Client: The target is the ribonuclease P protein component from Flavobacteriales: MKLTFGKNEKLKSRKAFDELFSDGKTFVSHPIRFVYKIKPKADYNIRVGVSVGKKKFKYAVDRNLLKRRAKEAYRLNKLLLEPNENYSVDLVMIYTSTKHQPFEVIEQSVKTLLEKLNEAIQTKKD

The starting design is an 84-residue minibinder: DYEEEKRRIKKEVMKELNKLMDFADKLKKIAEGSKIAEEAVEKLQMNLDLFELAIEVHPAEDAVVLLEKQKKFAEEVKEIVLNN

Here is the predicted structure of the unmutated complex.
């Protein structure tokens, strides 16, 4: 089974960002924060973006490394999000530490947050 | 040229974002001790991190519009902090 992070899973929609700004929900597991919106089912299951702040990490090489680690952690563990027929999700992963955390620490946080997100999706009541 | 102008606009938006982040850091210090104020500042800081990603993935014109929205939200958060 391939664990991919394709084009259709990348968050780019202006409308999705507007909704995240106004109504986004959050879970935190240092060094990662999830900001998310659970929406009525659309033509995708989930769209994901990653933010690493320039203020905390001046050099692009450092930010790109941390983005890759967070994306890899997501790709390897995204099956923790069970299929859902009723909802789609827009998600941003924010790296919140001022330190380079190793992959294993980032992965454990992403796993924990994906479990919380899955529970929120599967128990959502409209 | 047109593409160079777009890059200049995004660079200016990033400078304004950094000023808003500094402003939020100052508000965080003032907000200490008030749960309402602390939560408002946290929302602002979260939105500024989202905005940084939005600048990367959207056209320059959209980034300018989003900057003005964030400036307005930052002023709203300032009022909450000063009143709580």
């Amino acid at each position: 089974m391939k664990l991919t992070f394709g084009k259709n899973e990348k968050l780019k929609s202006r409308k999705a960002f507007d909704e995240l700004f106004s109504d986004g929900k959050t879970f935190v597991s240092h060094p990662i924060r999830f900001v998310y919106k659970i929406k009525p089912k659309a033509d995708y299951n989930i769209r994901v973006g990653v933010s690493v702040g320039k203020k905390k990490f001046k050099y692009a090489v450092d930010r790109n490394l941390l983005k890759r680690r967070a994306k890899e952690a997501y790709r390897l563990n995204k099956l923790l999000l069970e299929p859902n027929e009723n909802y789609s999700v827009d998600l941003v992963m924010i790296y919140t530490s001022t330190k380079h955390q190793p992959f294993e620490v980032i992965e454990q946080s992403v796993k924990t947050l994906l479990e919380k997100l899955n529970e929120a999706i599967q128990t959502k009541k409209d | 040229d047109y593409e160079e102008e777009k890059r200049r606009i995004k660079k200016e938006v990033m400078k304004e974002l950094n000023k808003l982040m500094d402003f939020a850091d100052k508000l965080k210090k003032i907000a200490e001790g008030s749960k309402i104020a602390e939560e408002a500042v946290e929302k602002l800081q979260m939105n500024l991190d989202l905005f940084e990603l939005a600048i990367e993935v959207h056209p320059a014109e959209d980034a300018v519009v989003l900057l003005e929205k964030q400036k307005k939200f930052a002023e709203e958060v300032k009022e909450i902090v000063l009143n709580n």

How does it sit on the target?

Consultant: All structures and binding effects here are inferred by computation, not observed. The binder's second helix supplies most of the interface, laying M46, L50, L53 and A54 across a hydrophobic patch that includes target F17, F21, V35 and V92. Around it, binder carboxylates pair with target R14, R33, K55 and K67.

Client: With that as the working design, how does the first trial, K43M/L50V, fare?

Consultant: It ranks about the same, so neither replacement is kept. In helix 2, binder M43 loses lysine's hydrogen bond to the target F21 backbone, while V50 trades contact with target L20 for F17. Their separate effects could be small or could cancel.

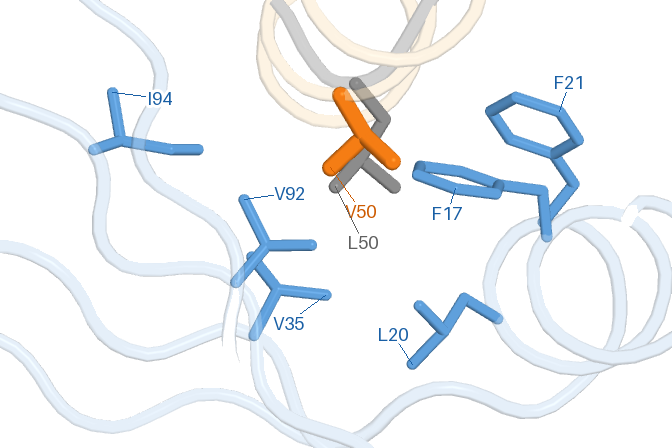
L50V near target F17, L20, F21, V35, V92 and I94, with the old side chain gray, the new one orange and target residues blue. The close-ups each come from a single predicted structure, whose polar contacts are dashed; the text counts only contacts that most of the models share.

Client: What about D49S, also in helix 2?

Consultant: The modelled interaction is essentially unchanged, and D49 stays. Either residue rests against target I94 and hydrogen-bonds to target S51. That bond uses the binder's backbone, which may be why serine serves equally well.

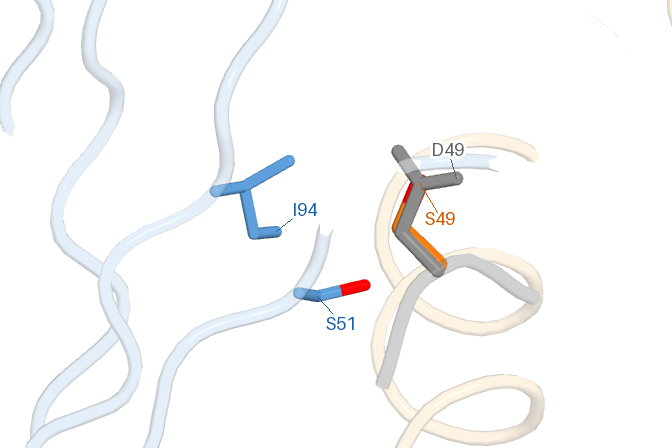
D49S beside target S51 and I94.

Client: And D22A/A54I?

Consultant: That ranks far worse. Binder A22, in helix 1, gives up a salt bridge to target K55. In helix 2, I54 reaches target F21 as well as F17, but binder K43 and N47 lose their hydrogen bonds to the F21 backbone. The added bulk may displace the helix, though either replacement could be responsible.

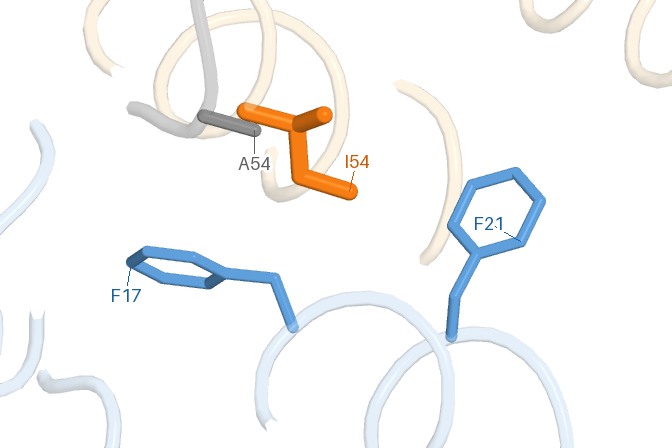
A54I with target F17 and F21.

Client: What does E42Y do?

Consultant: It is computed to be unfavorable. Binder E42, in helix 2, forms a salt bridge with target R33. Tyrosine lies against that arginine and hydrogen-bonds to it, but apparently cannot make up for the missing negative charge.

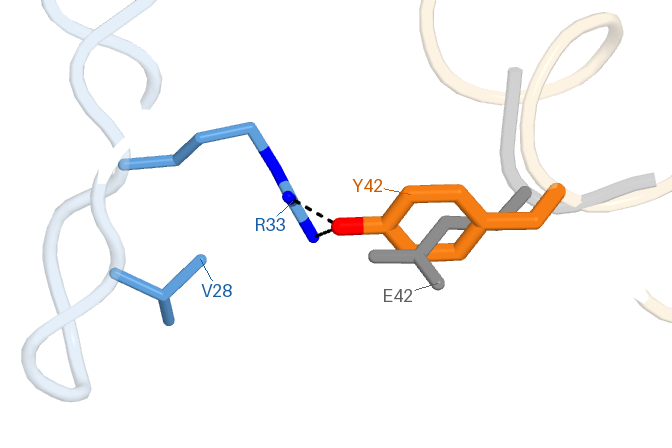
E42Y near target V28 and R33.

Client: How does K43R compare?

Consultant: It ranks better and enters the working design. Binder K43 hydrogen-bonds to the backbone of target F21 alone, whereas arginine reaches those of L20, F21 and G24. Its guanidinium group carries several donors, which probably suits this cluster of carbonyls.

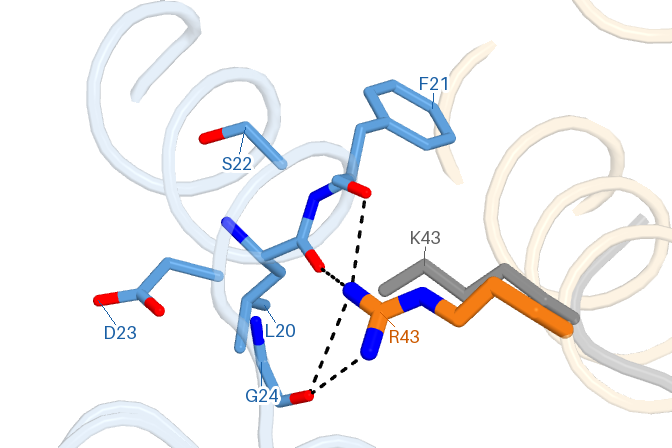
K43R alongside target L20, F21, S22, D23 and G24.

Client: From there, what happens with R43L/L66F?

Consultant: The modelled interaction gets weaker. In helix 3, binder F66 keeps leucine's contact with target R14 and adds F17 and F21. Binder L43, however, has no lasting contact with the target. Losing arginine's hydrogen bonds plausibly outweighs the extra packing, although this trial does not separate the two.

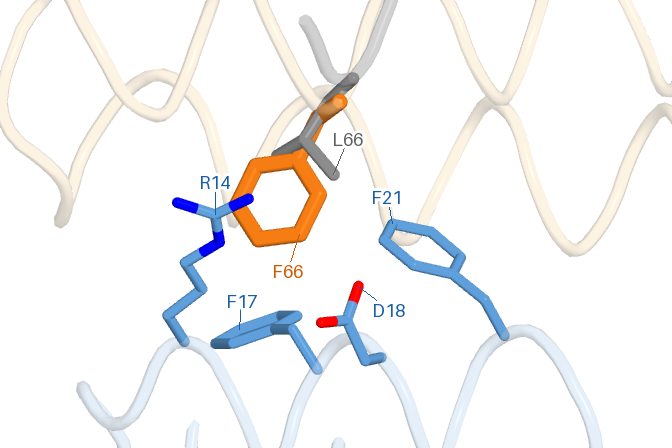
L66F among target R14, F17, D18 and F21.

Client: What is the result for E52A?

Consultant: It ranks worse. From helix 2, binder E52 leans on target G53 and hydrogen-bonds to the K54 backbone. Alanine only grazes target S51, and seems to lack the reach and polar tip to hold this loop.

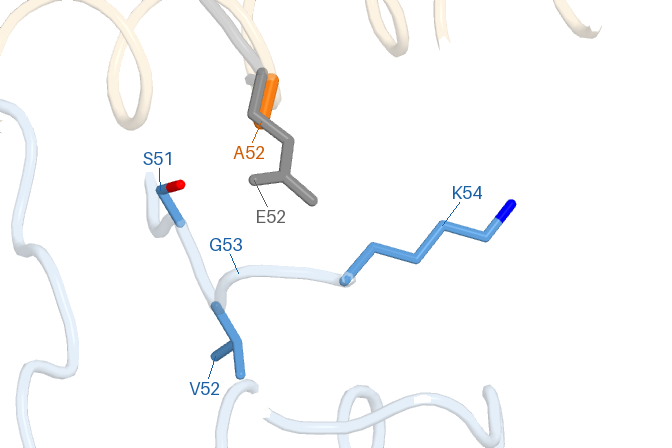
E52A beside target S51, V52, G53 and K54.

Client: And R43F?

Consultant: This replacement is computed to be strongly unfavorable. The ring cannot donate arginine's hydrogen bonds and hardly meets target F21. Binder N47 also loses its bond to that residue's backbone, and binder Q70 its packing there, suggesting that the disturbance spreads.

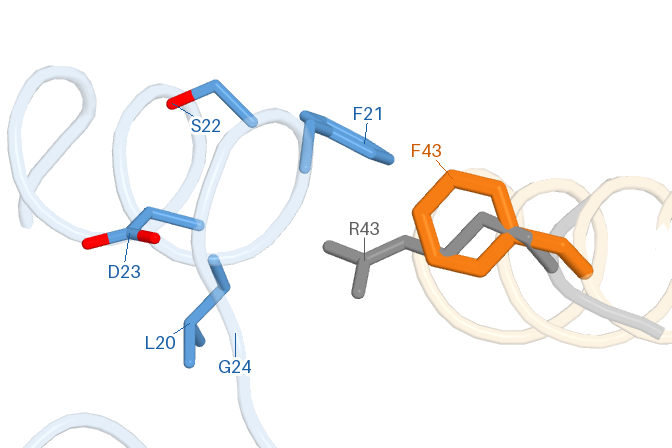
R43F near target L20, F21 and G24.

Client: How does N47S/D49L come out?

Consultant: It ranks far worse than the working design. Binder N47, in helix 2, both packs against target F21 and hydrogen-bonds to its backbone, while the shorter serine scarcely reaches it. Binder R43 also loses its bond to target L20. Since binder L49 retains the contacts with target S51 and I94, N47S is the likelier cause, but it is not tested alone.

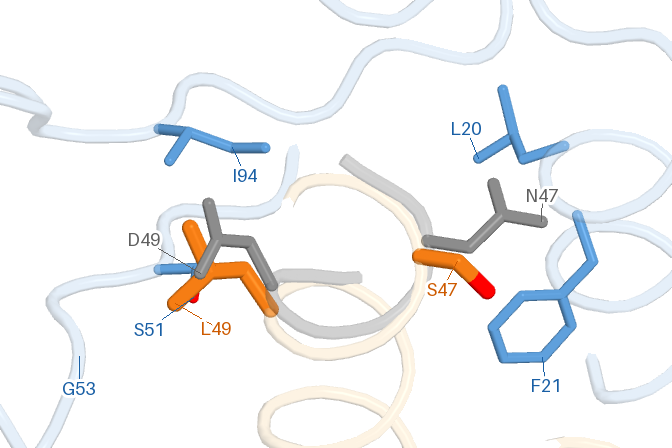
N47S/D49L with target L20, F21, S51, G53 and I94.

Client: What about V57F/Q70V?

Consultant: The pair weakens the modelled interaction. Binder V57, at the end of helix 2, touches target K12 and F17, while the larger phenylalanine keeps only K12. In helix 3, V70 drops glutamine's contact with target F21. Each replacement leaves an aromatic target residue less covered, and either may contribute.

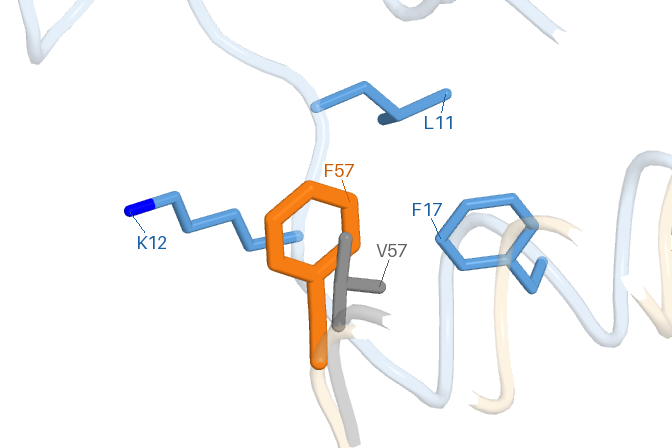
V57F near target L11, K12 and F17.

Client: How does the trial of L53F go?

Consultant: It ranks far worse. Binder L53 nestles among target F17, G49, V50 and V92. Phenylalanine keeps those neighbors and adds S51, but hydrogen bonds disappear between binder D49 and target S51, and between binder R43 and target L20. The ring is probably too large to fit without shifting the helix.

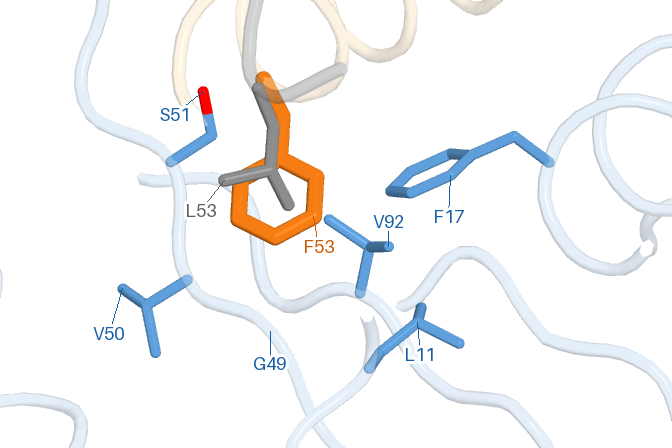
L53F among target L11, F17, G49, V50, S51 and V92.

Client: And N18E/D62W?

Consultant: The combination is computed to be roughly neutral and is not carried forward. Binder position 18, in helix 1, only skims the target with either residue. In helix 3, W62 sacrifices the salt bridge to target R14 but gains packing against F17. Binder K69 loses both a repulsion with target R14 and a salt bridge with D18, so gains and losses may balance.

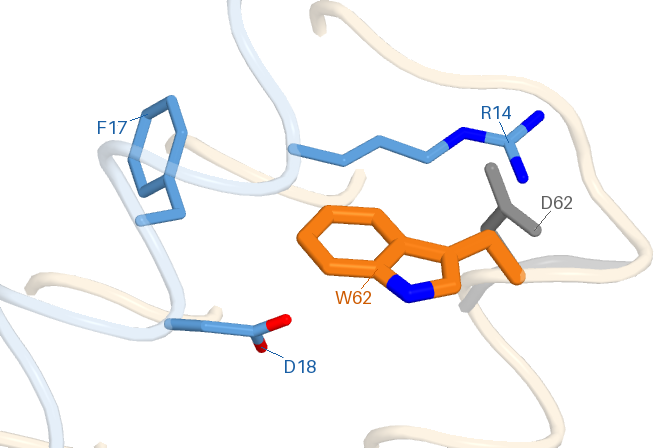
D62W beside target R14, F17 and D18.

Client: What happens with L53I/A54S?

Consultant: The modelled interaction gets much weaker. In helix 2, binder I53 touches target F17 and S51 but loses G49, V50 and V92, while binder S54 brings a hydroxyl to alanine's place against target F17. Binder R43 and N47 both lose their bonds to the target F21 backbone. Altered branching, added polarity or both may be responsible.

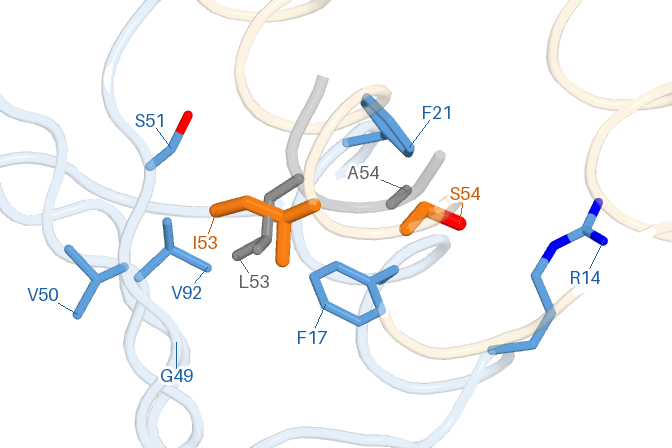
L53I/A54S with target F17, F21, G49, V50, S51 and V92.

Client: What does E42D/L50V give?

Consultant: It ranks better, and both replacements join K43R in the working design. Binder D42 keeps the salt bridge to target R33 on a shorter side chain. Binder V50 again exchanges target L20 for F17 while retaining F21, V35 and V92. A shorter acid or a more compact hydrophobe might seat the helix more comfortably, but neither is isolated, and L50V gives no net gain alongside K43M.

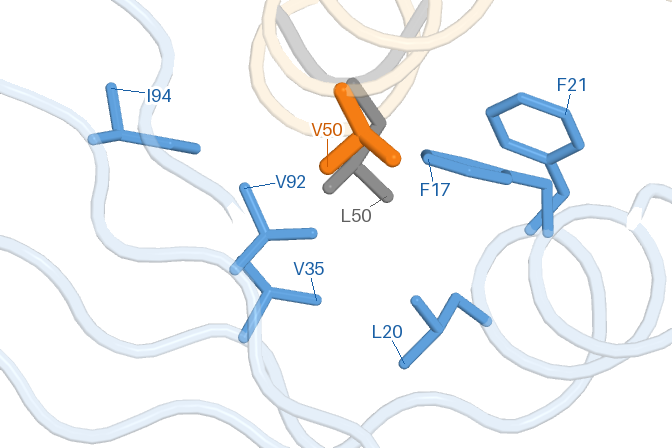
L50V among target F17, L20, F21, V35, V92 and I94.

Client: And F51L on that background?

Consultant: The ranking hardly moves, so F51 stays. Both side chains contact target F21 from helix 2, suggesting that this binder position does not need an aromatic ring.

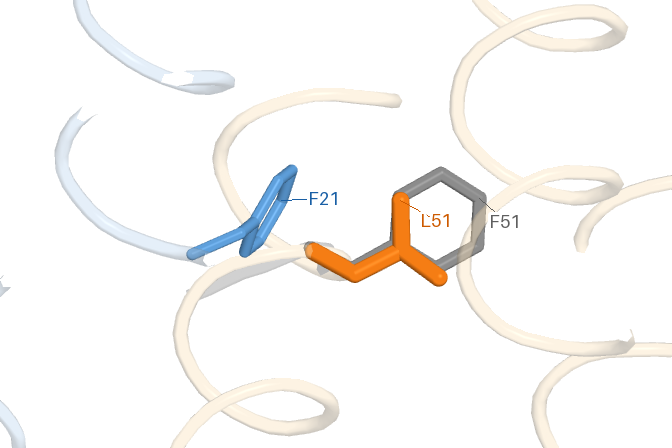
F51L beside target F21.

Client: How does H58L fare?

Consultant: It is computed to be favorable and is kept. In the loop after helix 2, binder H58 hydrogen-bonds to the backbones of target K12 and R14. Leucine forfeits those bonds, keeps the packing against R14 and F17, and extends it to K12 and S13. Binder L66 also gains contact with target F21. Nonpolar fit seems worth more here than histidine's hydrogen bonds.

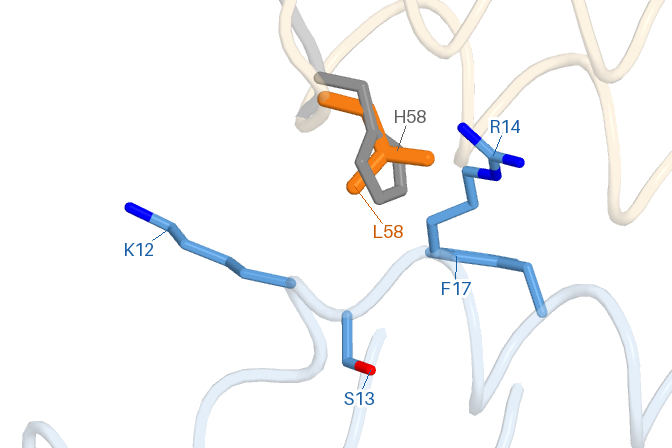
H58L with target K12, S13, R14 and F17.

Client: Which design is best overall?

Consultant: E42D/K43R/L50V/H58L ranks far better than the start and has a confidently predicted interface: DYEEEKRRIKKEVMKELNKLMDFADKLKKIAEGSKIAEEAVDRLQMNLDVFELAIEVLPAEDAVVLLEKQKKFAEEVKEIVLNN

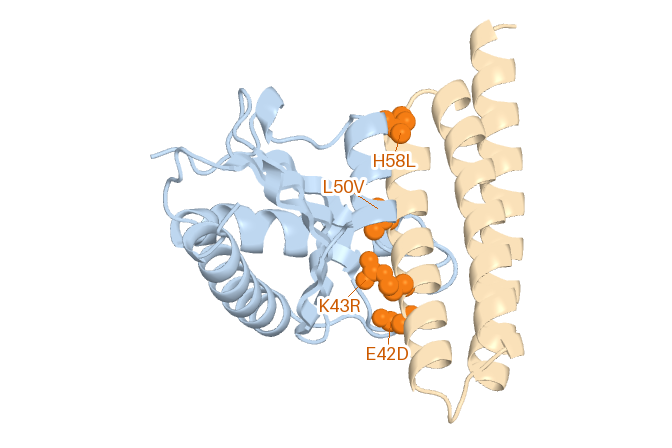
The whole final complex, with the target pale blue, the binder pale orange and side chains that differ from the start as orange spheres.

Client: What does this target want from a binder?

Consultant: The predictions favor closely fitting nonpolar side chains over target F17, F21 and the adjoining strands: leucine at binder positions 53 and 58, valine or leucine at 50, and A54 and V57 retained. Around them, they favor binder R43, N47 and E52 for hydrogen bonds to the target backbone, although R43 keeps only its bond to target G24 in the final model. An acid at binder position 42 suits target R33, while binder positions 49 and 51 tolerate some change.

They disfavor phenylalanine at binder position 43 or 53, tyrosine at 42 and alanine at 52. Paired replacements also suggest caution about shortening N47, enlarging A54 or removing the salt bridge from binder D22 to target K55.